Mutations in a nanobody modelled against a Microbacterium NIPSNAP protein

The target is a NIPSNAP domain-containing protein from Microbacterium, and the sequence used may represent a single domain of it.

Target sequence: MITCVVTYTIDPDEIDAFEEFARAWMRLVDDHGGRHHGYFLPSEGASDQALALFTFPSLADYEVYRKGFGVDPQFIEADRIRDESGCVLRYERTFMRPLLPTGLDPED

Starting nanobody (VHH) sequence: EVQLVESGGGLVQAGGSLRLSCAASGSITSNVSMGWYRQAPGKQRVVVASIFPDGSTFYSNSVKGRFTISRDNAKNTVYLQMNSLKPEDTAVYYCWLATKKKEVYWGQGTQVTVSS

Here is the predicted structure of the unmutated complex.
């Protein structure tokens, strides 16, 4: 199991578009071999930081998912939401090994 | 500019096989992705299988090991061989093509019905 951690710097004035993008991306990850654990949006503190977590069985499965970037219809539509609104200013992707609390394990 | 025509759908009993074809015509370069989505009654259109410009493939978890996507570049045609069909595979199957410029084209759909 490998968790992809995506840290976003967003435009706070475009939060509604970012939520639409996030909902599209959550479905996309689930449909393309992953499991999305959710987006975490600004509440208190920095107004422009968001986080997403999703897991793949392996880096090899992640690389298959990556092949869809810019070429699969779901990826293209989600990219359109992000690009037309400008809601994402930058992002950073990190891969981590999940260690989850007892009783919160995601089902396969 | 690009037109997609699906064929090969129909009624089949569970455990059976079908082969879908999708022929693309128009101004097509060699750097296209093609694939299949399906839509069951009352549900959203979901990915089934994809073949990318480098020849690599993707299969949704629900069809892995049962379906095979392939492409004949000379004919600009993508195929979906569907084996061990289940009633849950009943849907309209849509062919798609995406260009390097992120232009997406959809076929009109072909019905696949799997009876028990």

The site on the target comprises the helical residues Asp31, His32, Val64, Lys67, Gly68, Pro73, Gln74 and Ile76, with the loop residues Gly33, Gly70, Val71 and Asp72. Numbering is sequential along each chain and follows no antibody scheme. Every structure and every effect on binding described here comes from computation, not experiment. Each round mutates the current lead, initially the starting nanobody, and is compared with it.

Round 1. The binder bearing threonine in place of Phe52 and serine in place of Asp54, both in CDR2, is predicted to fall far short of the current lead. The phenylalanine ring lies against target Lys67, Gly68 and Val71, and the aspartate forms a salt bridge with Lys67. Neither small replacement keeps a lasting hold on the target. Lost ring surface and lost charge pairing could both contribute, and the pair is discarded.

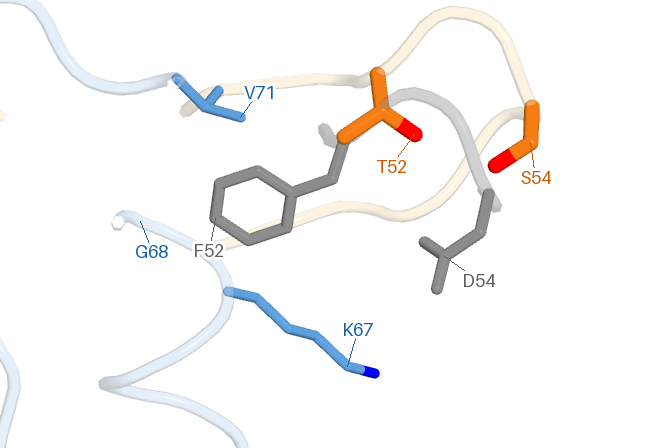
Threonine in place of Phe52 and serine in place of Asp54, with old side chains in gray, new ones in orange and target Lys67, Gly68 and Val71 in blue. Each close-up shows one of several predicted models, with close polar atoms joined by dashes; a bond that most other predictions lack is treated as absent in the text.

Round 2. For tyrosine in place of Phe52, the prediction is better binding. Tyrosine keeps the ring against target Lys67, Gly68 and Val71, and the backbone of binder framework residue Arg45 gains a hydrogen bond to target Arg27. An aromatic face plausibly suits the flat surface left by a glycine, although the local contacts do not show why the added hydroxyl helps. This variant becomes the current lead.

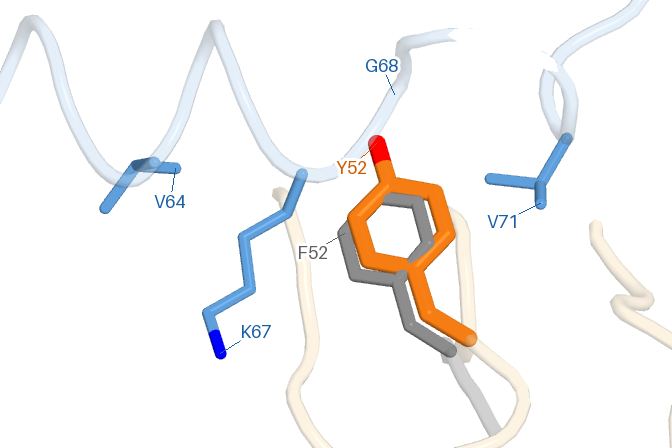
Tyrosine in place of Phe52, with target Val64, Lys67, Gly68 and Val71.

Round 3. Following substitution of threonine for Tyr52 and tyrosine for Phe58, also in CDR2, the modelled complex is much less stable. Tyr58 preserves the phenylalanine's contacts with target His32 and Val64 and adds a hydrogen bond to the backbone of target Asp31. Thr52, however, disengages, and binder Asp54 and Ser56 both lose target Lys67. The ring at 52 may help to seat the surrounding loop, though this pair does not isolate its role.

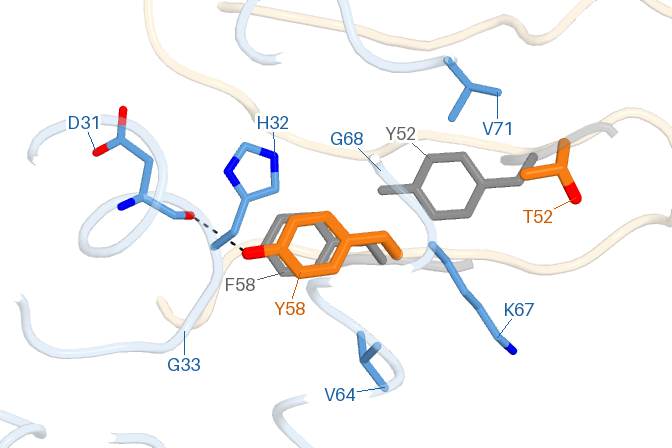
Threonine in place of Tyr52 and tyrosine in place of Phe58, with target Asp31, His32, Val64, Lys67, Gly68 and Val71.

Round 4. The binder bearing aspartate in place of Ser56 and tyrosine in place of Phe58 is predicted to underperform the current lead. Asp56 adds a salt bridge to the serine's contact with target Lys67, and Tyr58 again bonds to the backbone of target Asp31, while binder Arg45 loses its bond to target Arg27. Polar groups give up water on entering an interface, and that cost may outweigh the new bonds. Neither mutation is kept.

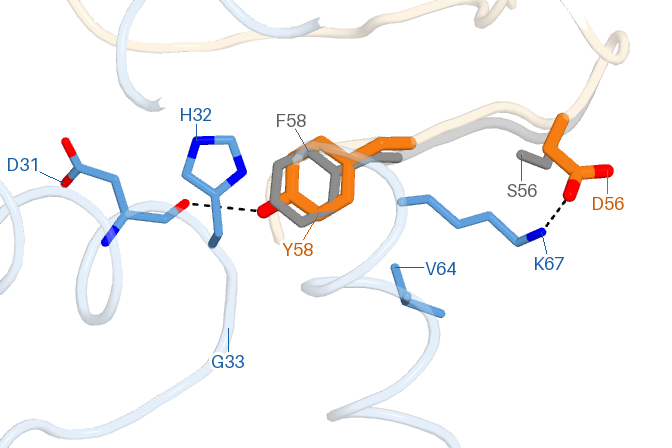
Aspartate in place of Ser56 and tyrosine in place of Phe58, with target Asp31, His32, Val64 and Lys67.

Round 5. For asparagine in place of Ser33 in CDR1, together with leucine in place of Phe58, the prediction is much worse binding. In the current lead, Ser33 touches target Val71 and hydrogen-bonds to its backbone; asparagine keeps only the touch. Leu58 still meets target His32 and Val64, but without a flat ring, and the bond from binder Arg45 is again absent. Either mutation could be responsible, and both are dropped.

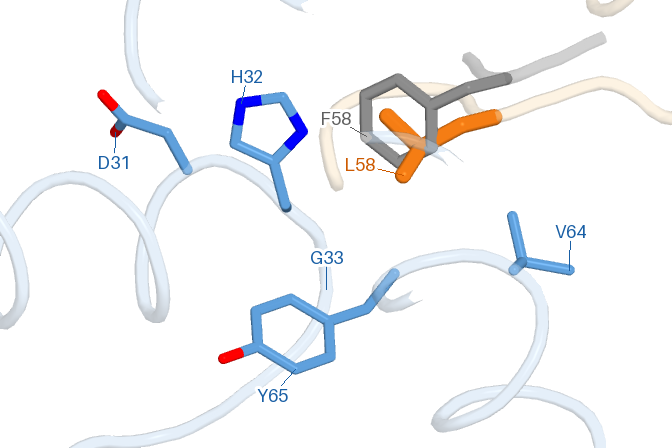
Leucine in place of Phe58, with target Asp31, His32, Val64 and Tyr65.

Round 6. Following substitution of lysine for Tyr52 and leucine for Phe58, the complex is predicted to be far less stable. The binder cannot be placed reliably on the target, so no new contacts can be assigned. Removing both CDR2 rings and bringing a positive charge near target Lys67 are plausible causes, but remain conjecture.

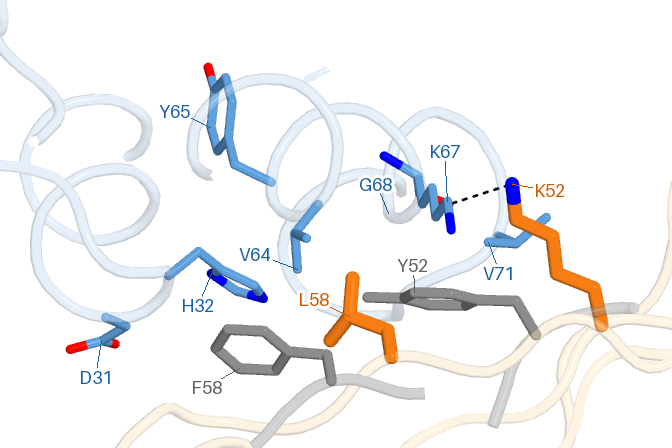
Lysine in place of Tyr52 and leucine in place of Phe58, with target His32, Val64, Lys67, Gly68 and Val71.

Round 7. The binder bearing isoleucine in place of Phe58 is predicted to perform far below the current lead. Isoleucine reaches target Val64 but no longer His32, and binder Arg45 loses its bond to target Arg27. This single mutation suggests that hydrophobicity alone is insufficient at 58, where a ring can span the histidine and the valine. Phe58 stays.

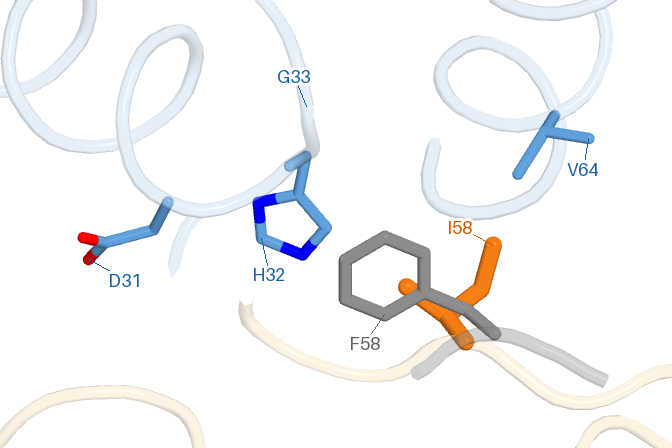
Isoleucine in place of Phe58, with target Asp31, His32, Gly33 and Val64.

Round 8. For glycine in place of Ser33, with threonine in place of Ala98 in CDR3, the prediction is better binding. Alanine only grazes target Val71 and Ile76, whereas threonine rests against both and hydrogen-bonds to the Val71 backbone, which position 33 no longer does. Binder Val32 and Trp96 also close on Val71 and binder Tyr37 on target Asp72, although some contact with target Gln74 and Ile76 is lost elsewhere. Threonine's methyl and hydroxyl appear to suit nonpolar side chains beside an accessible backbone, and glycine may make room. The credit cannot be divided, and both mutations enter the current lead.

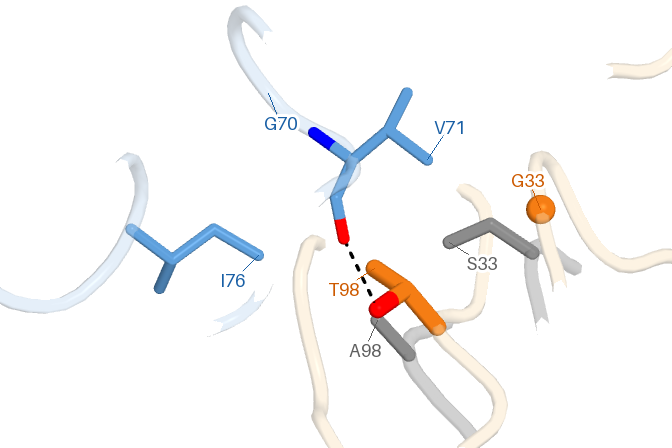
Glycine in place of Ser33 and threonine in place of Ala98, with target Gly70, Val71 and Ile76.

Round 9. Following substitution of phenylalanine for Thr98, the modelled complex is less stable. The ring covers target Gly70, Val71 and Ile76 but cannot supply the backbone hydrogen bond. Neighboring contacts also rearrange, with binder Val32 leaving target Val71 and binder Val104 leaving target Ile76. A compact hydrogen-bonding residue seems to fit better than a bulky one, and Thr98 is retained.

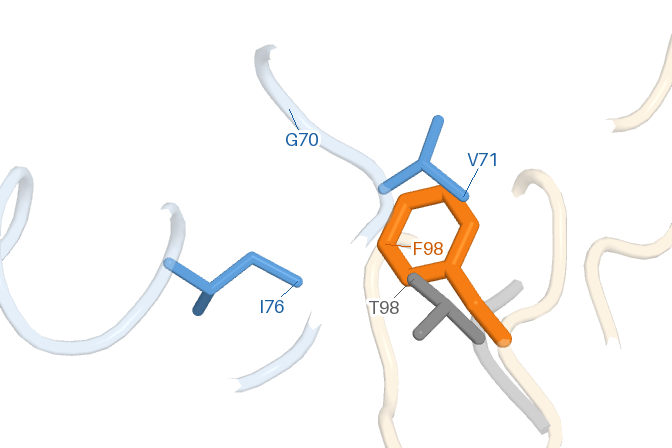
Phenylalanine in place of Thr98, with target Gly70, Val71 and Ile76.

Round 10. The binder bearing asparagine in place of Thr99 and arginine in place of Lys102, both in CDR3, is predicted to perform like the current lead. Neither residue at 99 engages the target consistently, and arginine touches target Gly70 just as lysine does. With charge and contacts preserved, little change is expected, and the pair is not adopted.

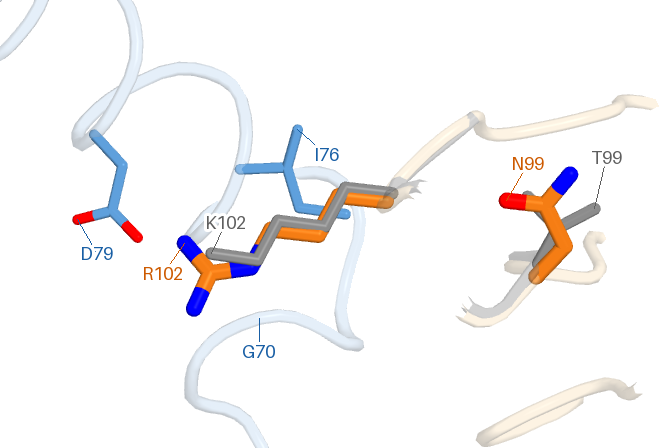
Asparagine in place of Thr99 and arginine in place of Lys102, with target Gly70, Ile76 and Asp79.

Round 11. For leucine in place of Val32 in CDR1, the prediction is essentially unchanged binding. Valine touches target Val71, whereas leucine makes no persistent contact. This part of the interface therefore appears to contribute little, and the current lead keeps valine.

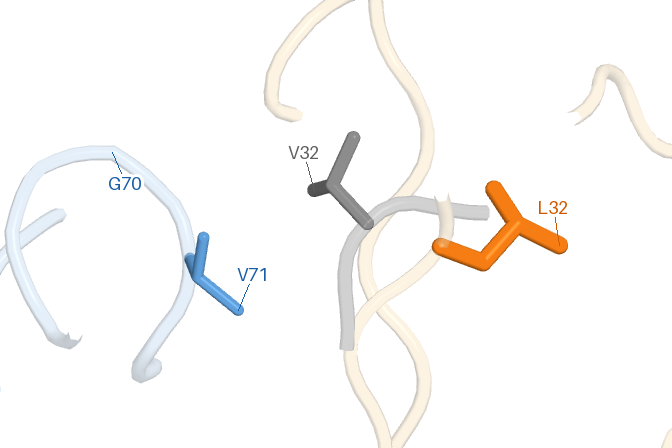
Leucine in place of Val32, with target Gly70 and Val71.

Round 12. Following substitution of glutamate for Tyr52, the complex is predicted to be less stable. Glutamate only brushes target Lys67 and Val71 and loses Gly68. It forms no salt bridge with the lysine, and the one from binder Asp54 disappears, although binder Tyr37 regains contact with target Gln74. Tested alone, this mutation supports the inference that position 52 needs a broad ring more than a complementary charge. Tyr52 stays.

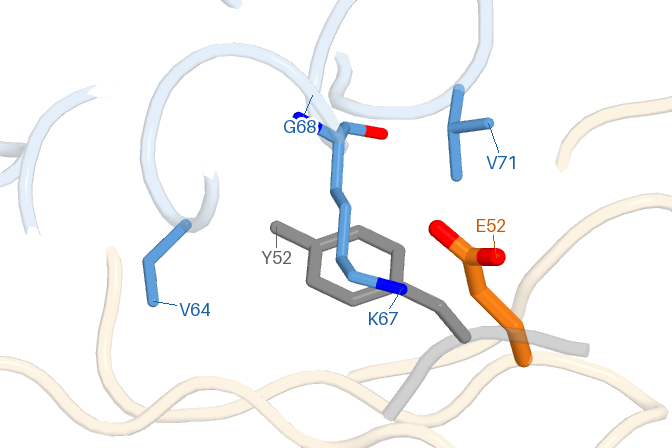
Glutamate in place of Tyr52, with target Val64, Lys67, Gly68 and Val71.

Round 13. The binder bearing tyrosine in place of Lys101 and arginine in place of Lys102 is predicted to match the current lead. Position 101 of CDR3 stays clear of the target with either residue. Arg102 exchanges the lysine's contact with target Gly70 for a salt bridge to target Asp79. Such a peripheral ion pair may be too exposed to water to add much, and neither mutation is carried forward.

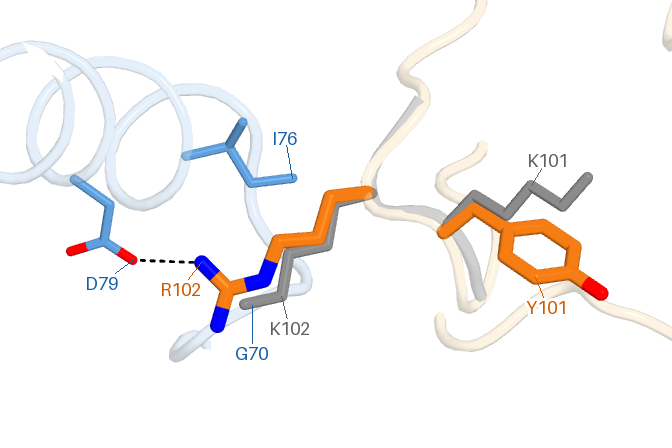
Tyrosine in place of Lys101 and arginine in place of Lys102, with target Gly70, Ile76 and Asp79.

Round 14. For leucine in place of Lys102, the prediction is no appreciable change in binding. Leucine keeps the contact with target Gly70, and binder Tyr37 picks up a hydrogen bond to target Gln74. The positive charge at 102 thus seems dispensable, but the current lead stands.

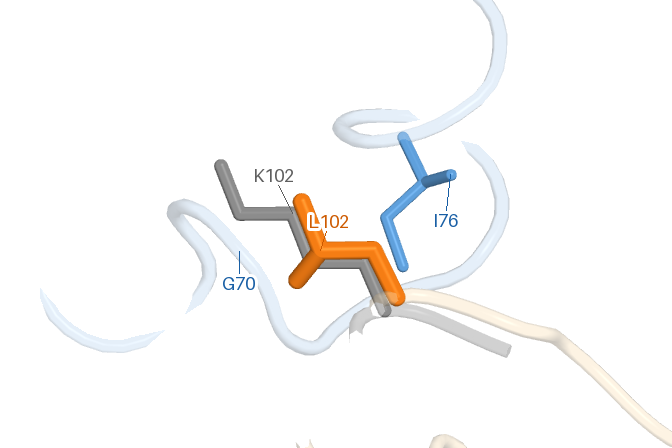
Leucine in place of Lys102, with target Gly70 and Ile76.

Round 15. Following substitution of isoleucine for Val32, the modelled complex is about equally stable. Both β-branched side chains lie against target Val71, and the extra carbon brings no new partner. As with leucine, the position appears tolerant, and valine remains.

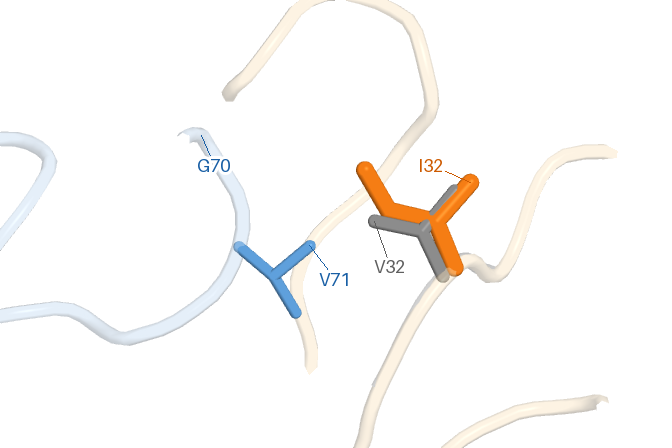
Isoleucine in place of Val32, with target Gly70 and Val71.

Round 16. The binder bearing glutamate in place of Asp54 is predicted to perform on a par with the current lead. Either acid forms the salt bridge with target Lys67, whose flexible side chain can presumably accommodate the difference in length. Asp54 is kept.

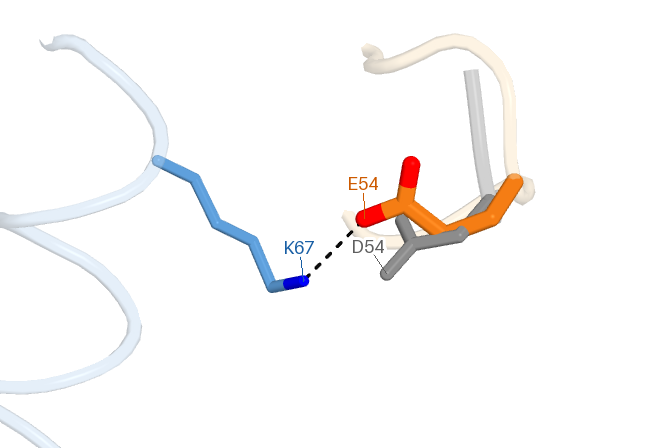
Glutamate in place of Asp54, with target Lys67.

Round 17. For glutamate in place of Asp54, with alanine in place of Val104 in CDR3, the prediction is again similar binding. The salt bridge to target Lys67 persists, while Ala104 keeps the valine's contact with target Pro73 but loses Ile76. Binder Lys102 now reaches target Ile76 and binder Thr98 reaches target Pro73, perhaps compensating, as the contacts of binder Tyr37 shift. The pair is not adopted.

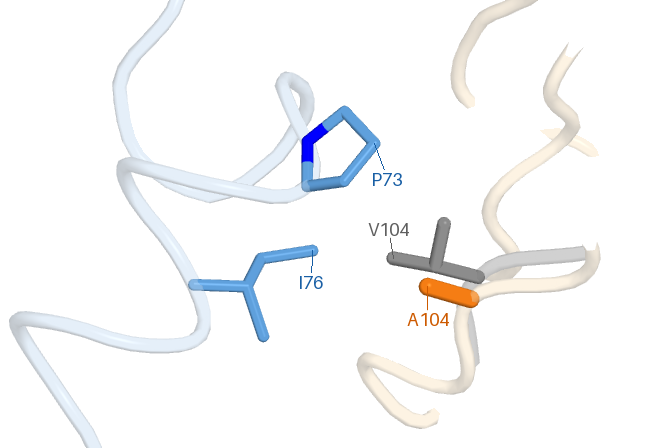
Alanine in place of Val104, with target Pro73 and Ile76.

The best design overall is that of round 8, which carries Gly33, Tyr52 and Thr98. It is predicted to bind better than the starting nanobody, and its interface is modelled with confidence.

Final nanobody sequence: EVQLVESGGGLVQAGGSLRLSCAASGSITSNVGMGWYRQAPGKQRVVVASIYPDGSTFYSNSVKGRFTISRDNAKNTVYLQMNSLKPEDTAVYYCWLTTKKKEVYWGQGTQVTVSS

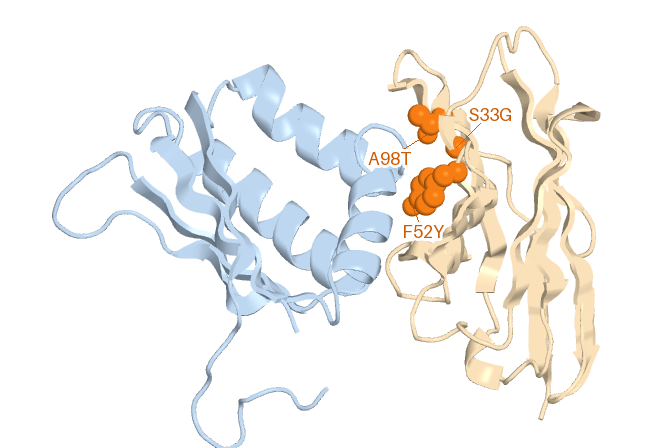
The whole final complex, with the target in pale blue, the binder in pale orange and side chains that differ from the start as orange spheres.

For this target, the predictions favor two aromatic residues in CDR2: tyrosine at 52 over target Lys67, Gly68 and Val71, and phenylalanine at 58 against target His32 and Val64. At binder position 54, either acid serves to pair with target Lys67. Around target Val71 and Ile76, they favor threonine at 98, bonded to the Val71 backbone, in combination with glycine at 33. Binder Tyr37, Trp96 and Trp106 surround target Pro73, and binder Val47 meets target Asp31 and His32, but none is mutated, so their importance is untested.

The predictions argue against nonaromatic residues at binder positions 52 and 58, a bulky ring at 98, and the combination of Asp56 with Tyr58, despite its added polar bonds. Positions 32, 99, 101, 102 and 104 accept the replacements tried without predicted gain or loss.